# Changes to a nanobody against a TrmB domain protein

The target was a transcription regulator TrmB N-terminal domain-containing protein from Halobacteria.

Target sequence: MTGEADNRAREEAIEQLTELGLGLYAARTFVGLTVLSRGTAVEVSRTTDVPRTRVYDAVEELSEAGLVAIEESTPKRFTPVGGDEAADLLLERYESRVETLRAALSTVEGEHDRS

Starting nanobody, numbered sequentially: QVQLVETGGGLVQPGGSLKLSCAASGSSISTFGLGWYRQAPGKQRELVATMARRGLTFSEDSVKGRFTISRDNAKNTVYLQMNSLKPEDTAVYYCNAPDPDYPDVDYWGQGTQVTVSS

The two are predicted to dock like this:
Amino acid sequence: MTGEADNRAREEAIEQLTELGLGLYAARTFVGLTVLSRGTAVEVSRTTDVPRTRVYDAVEELSEAGLVAIEESTPKRFTPVGGDEAADLLLERYESRVETLRAALSTVEGEHDRS
Amino acid sequence: QVQLVETGGGLVQPGGSLKLSCAASGSSISTFGLGWYRQAPGKQRELVATMARRGLTFSEDSVKGRFTISRDNAKNTVYLQMNSLKPEDTAVYYCNAPDPDYPDVDYWGQGTQVTVSS
Repeated sequence: MTGEADNRAREEAIEQLTELGLGLYAARTFVGLTVLSRGTAVEVSRTTDVPRTRVYDAVEELSEAGLVAIEESTPKRFTPVGGDEAADLLLERYESRVETLRAALSTVEGEHDRS
Repeated sequence: QVQLVETGGGLVQPGGSLKLSCAASGSSISTFGLGWYRQAPGKQRELVATMARRGLTFSEDSVKGRFTISRDNAKNTVYLQMNSLKPEDTAVYYCNAPDPDYPDVDYWGQGTQVTVSS
């Protein structure tokens, strides 16, 4: 019973992360790292459906989004931010995109008015 | 679709150097994460070094400081410079490029043999 609920929660998190703009393998990697608390690329590929060859691009995307810290240990380890922090970061990113859109559309409207 | 061809392998003495090349055709490598993997007899294929799409690099600990991944987009080629070679580096070396549009499609070359022996 709890194993099925845990699987549903993982799948729901992956779905919502992709709807918020992460690539599929980045979303799976983030959820996998949340389960692990900290992991290597091999551990991520072992515990998720992310092939080892895809983990590195996924981690790069996550790191650029501020969702993962990369430790320079041997091997490198990846530490996800907490779930509440991840949600806050993604909301802030989305709000920033909306503000950028608003400014861009205002400029586009101004082009019409000048022509 | 991308085709990958590795060259540059061979027999070398311990302490020697080799430079492997992976020439790509069919698409520009500029949009790919790229990597070098190796497989010794009886062992699983393992990472050697990879360069993610925007340049973040990763390498296996045993090759850190000795092997360097690089690319030349004008030649559509990724390289592996291998220095201070050891017998345990003996393996078939493969180039890999995950398809950026198809998550289940990776491209692999045929491999090139590196043998480090006195």

All structures and effects on binding were computed with a predictive model, and none was measured.

## Round 1: Gly33→Met + Gly55→Gln + Asp99→Gln

In the binder, Gly33 (CDR1) grazed target Asp57, while Gly55 (CDR2) and Asp99 (CDR3) made backbone hydrogen bonds to target Glu60 and Arg54, respectively. The variant ranked far worse than the start, which remained the working design. No reliable pose emerged, possibly because replacing glycines crowded the loops.

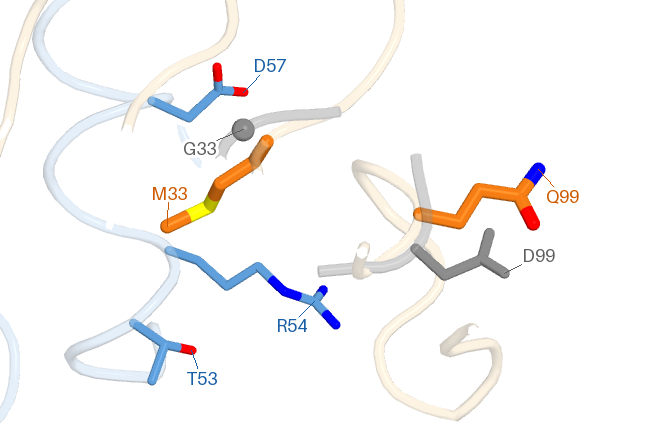
Gly33→Met and Asp99→Gln near target Thr53, Arg54 and Asp57, with old side chains gray, new ones orange and target residues blue. Throughout, dashed lines are the polar contacts of just the one model drawn; the text goes by what most predictions agree on, which may be fewer bonds.

## Round 2: Pro98→Trp + Asp104→Val

In CDR3, Pro98 rested against target Thr53 and Arg54, and Asp104 hydrogen-bonded to target Tyr25. The pair was predicted to diminish binding sharply. The complex became uncertain, perhaps through tryptophan's bulk or valine's lack of a polar group.

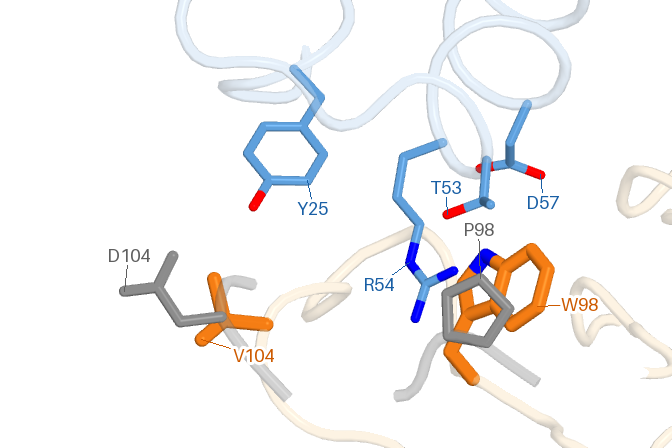
Pro98→Trp + Asp104→Val beside target Tyr25, Thr53 and Arg54.

## Round 3: Asp99→His

Asp99 contacted target Arg54 through its backbone. This single change ranked far worse and left the pose unresolved. Because histidine retains the backbone atoms, the aspartate side chain may have mattered for loop shape or charge.

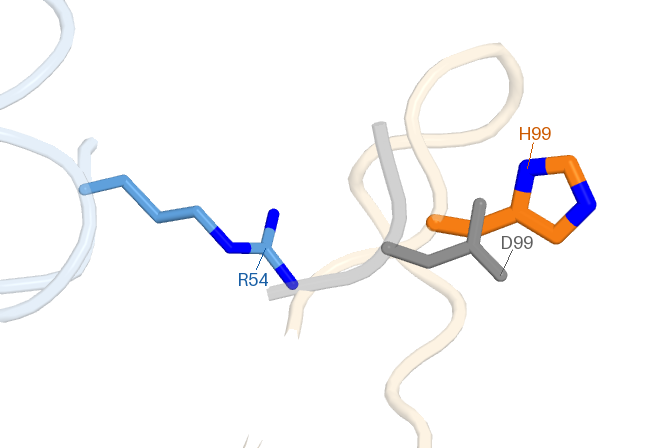
Asp99→His beside target Arg54.

## Round 4: Ala52→Val

Ala52 in CDR2 lay against target Asp57 and Glu60. Valine was predicted to be strongly deleterious. The binder could not be placed reliably, suggesting too little room for a branched side chain.

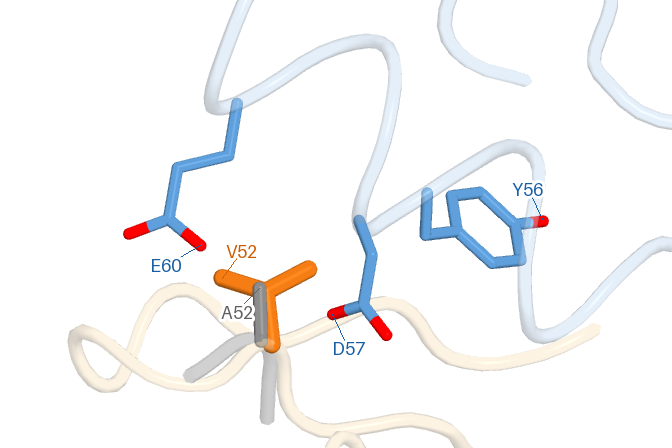
Ala52→Val near target Tyr56, Asp57 and Glu60.

## Round 5: Leu56→Asp

Leu56 in CDR2 touched target Ile70 and Glu60, with a backbone hydrogen bond to the latter. The variant was expected to be a much weaker binder and had no dependable pose. Aspartate probably sacrificed hydrophobic contact while placing negative charge beside that glutamate.

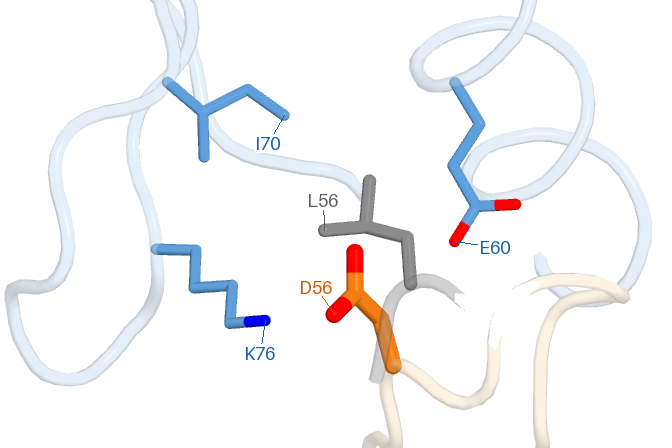
Leu56→Asp among target Glu60, Ile70 and Lys76.

## Round 6: Pro98→Arg

Pro98 sat against target Thr53 and Arg54. Arginine was predicted to boost binding and entered the working design. It kept both contacts and added a salt bridge to target Asp57, which in this background may have offset repulsion from target Arg54. Elsewhere, binder Tyr37 gained a hydrogen bond to target Thr53, while binder Arg53 and Thr57 lost backbone bonds to target Asp57 and Lys76, respectively.

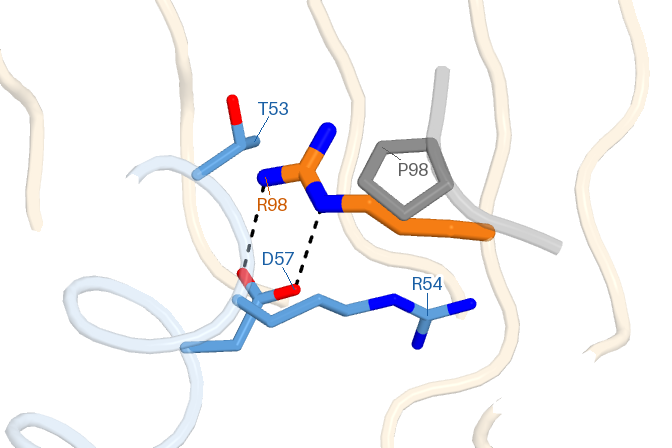
Pro98→Arg with target Thr53, Arg54 and Asp57.

## Round 7: Thr50→Leu + Arg54→Asn + Leu56→Ile

Within CDR2, Thr50 touched target Tyr56, binder Arg54 met target Glu60 and Glu64, and Leu56 met target Glu60 and Ile70. The combination ranked far worse. Its pose was uncertain, and either lost positive charge or altered side-chain shape could have been responsible.

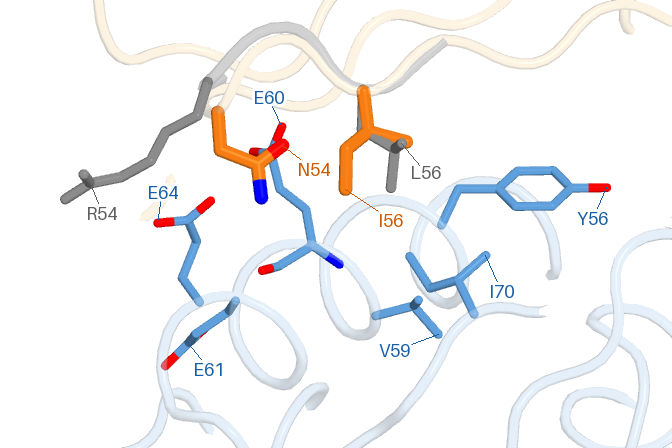
Leu56→Ile and Arg54→Asn, superimposed on the earlier pose, near target Glu60, Glu64 and Ile70.

## Round 8: Arg53→Ser + Arg98→Gln

The backbone of Arg53 in CDR2 bonded to target Glu60, and Arg98 paired with target Asp57. Replacing both was expected to hurt greatly, and no credible complex resulted. Removing two positive charges may have reduced attraction to this acidic helix.

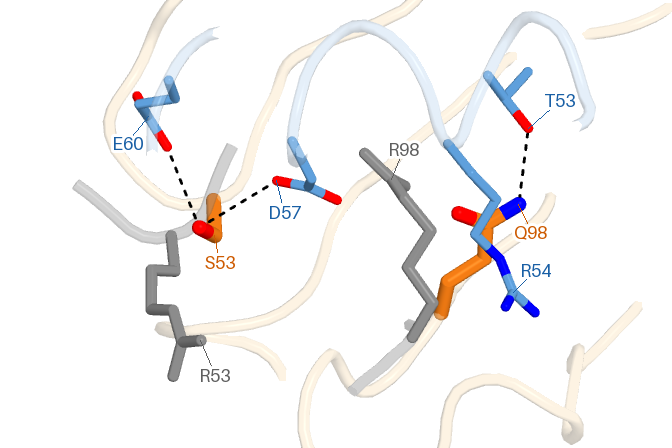
Arg53→Ser + Arg98→Gln near target Arg54, Asp57 and Glu60.

## Round 9: Thr50→Val + Arg54→Lys + Phe58→Asp

Thr50 contacted target Tyr56, binder Arg54 contacted target Glu60 and Glu64, and Phe58, also in CDR2, leaned on target Tyr56, Lys76 and Phe78. The variant ranked better and became the working design.

Val50 reached target Thr53 as well as Tyr56, and Lys54 added a salt bridge to target Glu64. Asp58 hydrogen-bonded to target Tyr56 and stayed against target Lys76, whose charge plausibly suited an acid. The gain could not be assigned to one change.

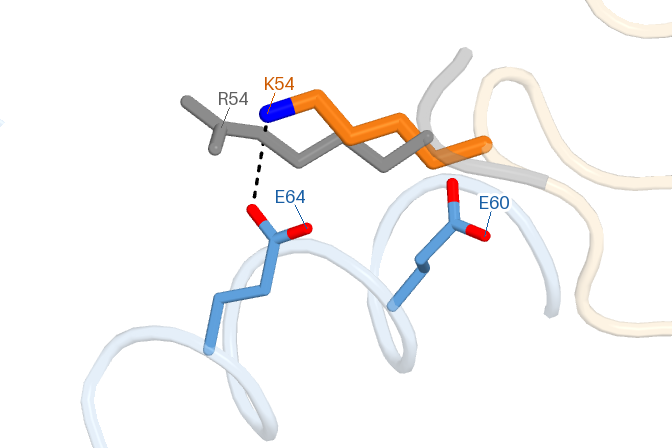
Arg54→Lys beside target Glu60 and Glu64.

## Round 10: Val50→Thr + Lys54→Arg

Val50 touched target Thr53 and Tyr56, and Lys54 paired with target Glu64. The double reversion was predicted to diminish binding. Arginine preserved the salt bridge, but threonine lost contact with target Thr53. Nonpolar packing by valine may therefore have mattered, although the changes were not separated.

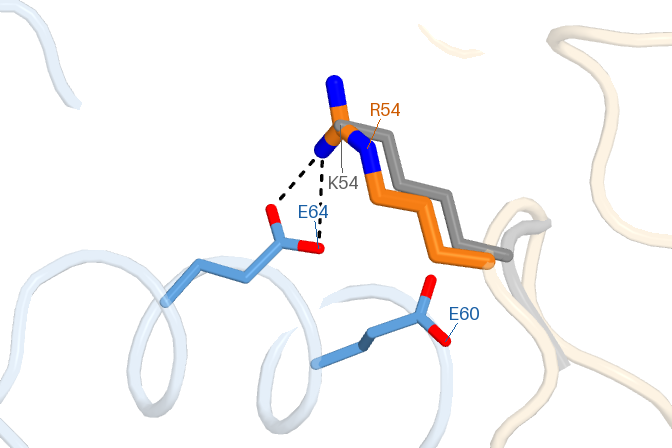
Lys54→Arg beside target Glu60 and Glu64.

## Round 11: Pro103→Tyr

Pro103 in CDR3 made a backbone hydrogen bond to target Arg54. Tyrosine was predicted to be neutral and was not retained. It kept that bond and settled against target Leu24 and Tyr25, but the extra contact brought no evident advantage.

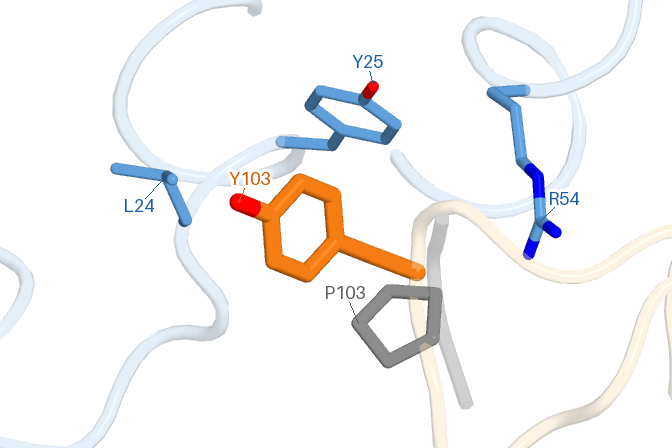
Pro103→Tyr with target Leu24, Tyr25 and Arg54.

## Round 12: Arg53→Lys + Arg98→Pro + Pro103→Glu

Arg53 and Pro103 made backbone bonds to target Glu60 and Arg54, respectively, while Arg98 paired with target Asp57. The variant ranked about the same, leaving the working design unchanged. Glu103 formed a salt bridge with target Arg28 and Lys53 engaged target Asp57, possibly compensating for the bridge lost at binder position 98.

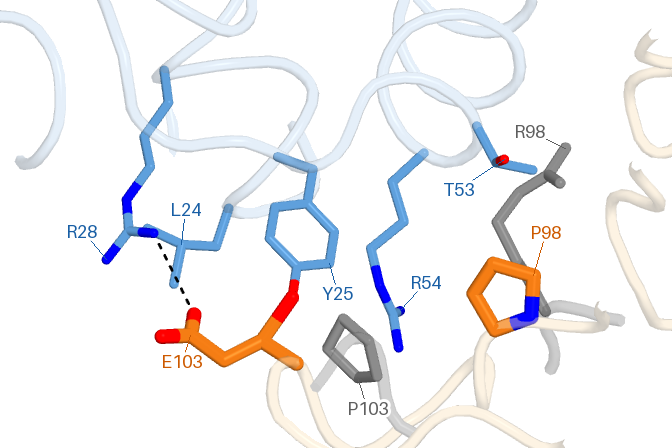
Pro103→Glu and Arg98→Pro near target Tyr25, Arg28 and Arg54, with the old binder superimposed on the new pose.

## Round 13: Val50→Phe + Ala52→His

Val50 and Ala52 both adjoined target Tyr56, with Ala52 also touching target Glu60. The pair was predicted to be severely deleterious. No trustworthy pose remained, consistent with two rings overfilling a closely packed area.

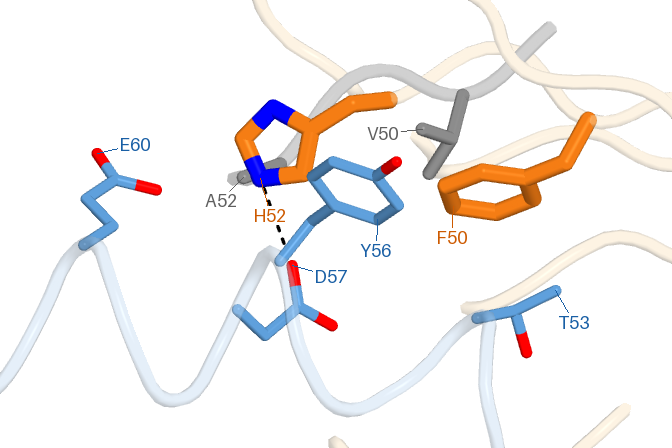
Val50→Phe + Ala52→His near target Thr53, Tyr56 and Glu60.

## Round 14: Ala52→Lys + Asp58→Met

Ala52 lay against target Tyr56 and Glu60, and Asp58 against target Tyr56 and Lys76. This variant ranked far worse, with an unresolved pose. Crowding at binder position 52 was again plausible, although methionine also could not reproduce aspartate's hydrogen bond.

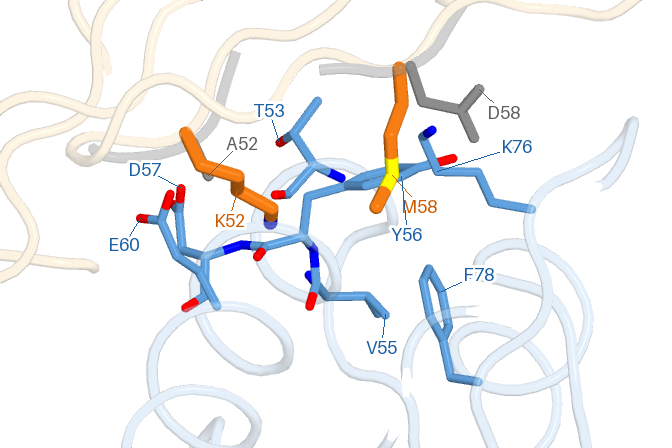
Ala52→Lys + Asp58→Met, overlaid on the earlier pose, near target Tyr56, Glu60 and Lys76.

## Round 15: Arg98→Thr

Arg98 touched target Thr53 and Arg54 and bridged to target Asp57. Threonine was predicted to be neutral, so arginine stayed. Thr98 touched only target Arg54, while binder Ala52 and Arg53 picked up contacts with target Asp57. The salt bridge thus appeared dispensable in this background.

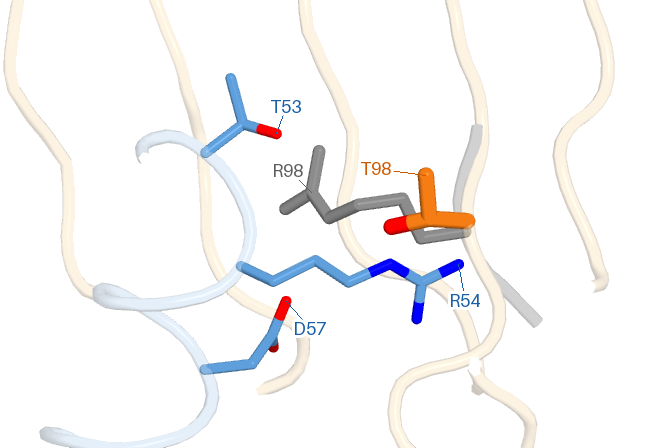
Arg98→Thr with target Thr53, Arg54 and Asp57.

## Round 16: Asp58→Asn + Asp104→Trp

Asp58 hydrogen-bonded to target Tyr56 beside target Lys76, whereas Asp104 only brushed target Tyr25 and Arg54. The variant was expected to be a far weaker binder and could not be positioned with confidence. Losing two acids near basic target residues, or adding tryptophan's bulk, might explain this.

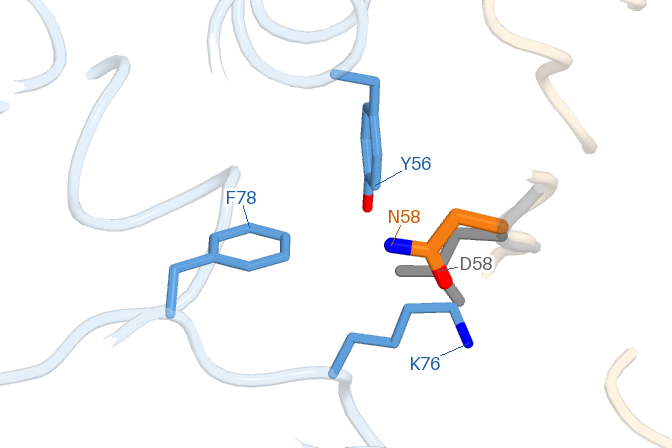
Asp58→Asn, overlaid on the earlier pose, near target Tyr56, Lys76 and Phe78.

## Round 17: Pro103→Tyr + Asp106→Glu

Both CDR3 residues engaged target Arg54, Pro103 through its backbone and Asp106 through a salt bridge. The pair was predicted to be beneficial and was carried forward.

Tyr103 kept the backbone bond, lay against target Tyr25 and hydrogen-bonded to the main chain of target Leu24 and Tyr25. Glu106 made no consistent target contact, but binder Leu56 gained contacts with target Tyr56 and Val59, and binder Pro100 with target Asp57. Since tyrosine alone had been neutral, glutamate may have acted indirectly, perhaps by letting the loop resettle.

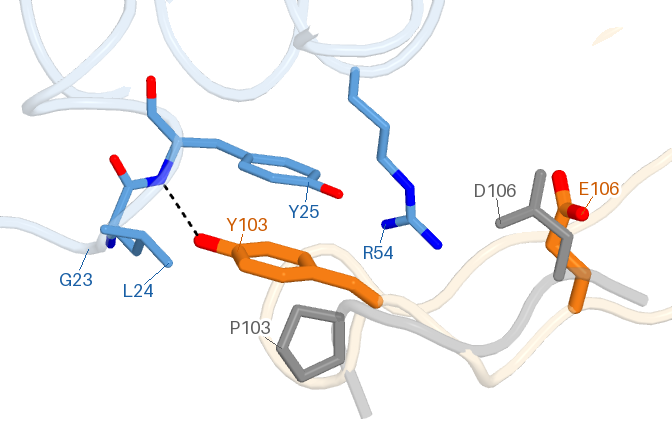
Pro103→Tyr + Asp106→Glu near target Leu24, Tyr25 and Arg54.

## Round 18: Val50→Glu + Pro100→Ser

Val50 rested on target Tyr56, and Pro100 in CDR3 on target Asp57. The variant ranked far worse. Glu50 formed a salt bridge with target Arg52, but Ser100 merely grazed target Arg54, and binder Leu56 lost contact with target Val59 and Lys76. Burying a charge or loosening CDR3 may have outweighed the new bridge.

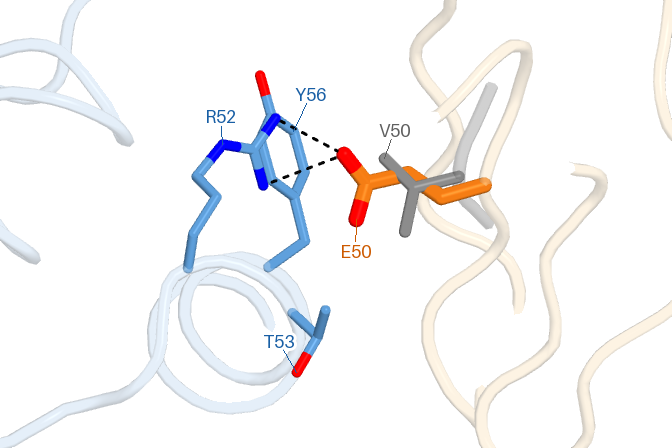
Val50→Glu with target Arg52, Thr53 and Tyr56.

## The final design and what the predictions favored

The best design came from round 17 and ranked far better than the start, with a confidently predicted interface. It carried Thr50→Val + Arg54→Lys + Phe58→Asp + Pro98→Arg + Pro103→Tyr + Asp106→Glu.

Final sequence: QVQLVETGGGLVQPGGSLKLSCAASGSSISTFGLGWYRQAPGKQRELVAVMARKGLTDSEDSVKGRFTISRDNAKNTVYLQMNSLKPEDTAVYYCNARDPDYYDVEYWGQGTQVTVSS

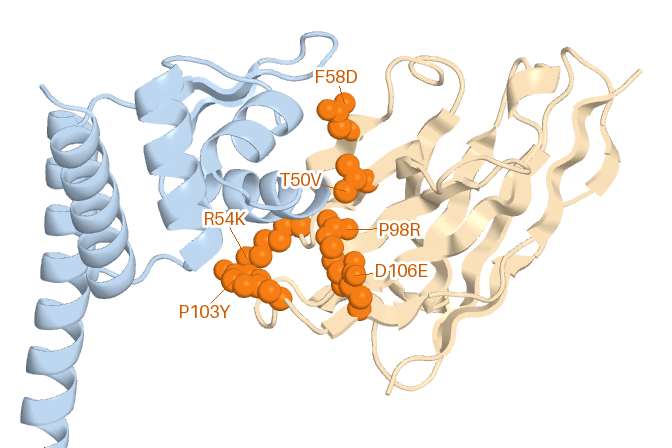
The final complex, with the target pale blue, the binder pale orange and side chains differing from the start as orange spheres.

The predictions favored a CDR2 fitted closely to the target helix bearing Tyr56 and Glu60, with the backbone of binder residues 53 to 56 hydrogen-bonded to that glutamate. Small Ala52 and hydrophobic Leu56 appeared important to this fit. Around them, the preferred combination was compact, nonpolar Val50, positive Lys54 facing target Glu64, and acidic Asp58 beside target Tyr56 and Lys76.

In CDR3, the predictions favored keeping Asp99 by target Arg54 and placing Tyr103, accompanied by Glu106, against target Tyr25. Arg98 suited target Asp57, although threonine later served about as well.

The clearest changes to avoid were enlarging binder Ala52, making Leu56 acidic and replacing Asp99. Large or charged residues at binder position 50, and loss of Asp58 or Asp104, also ranked poorly, though only in combination with other changes. Added contacts or salt bridges did not by themselves ensure better predicted binding.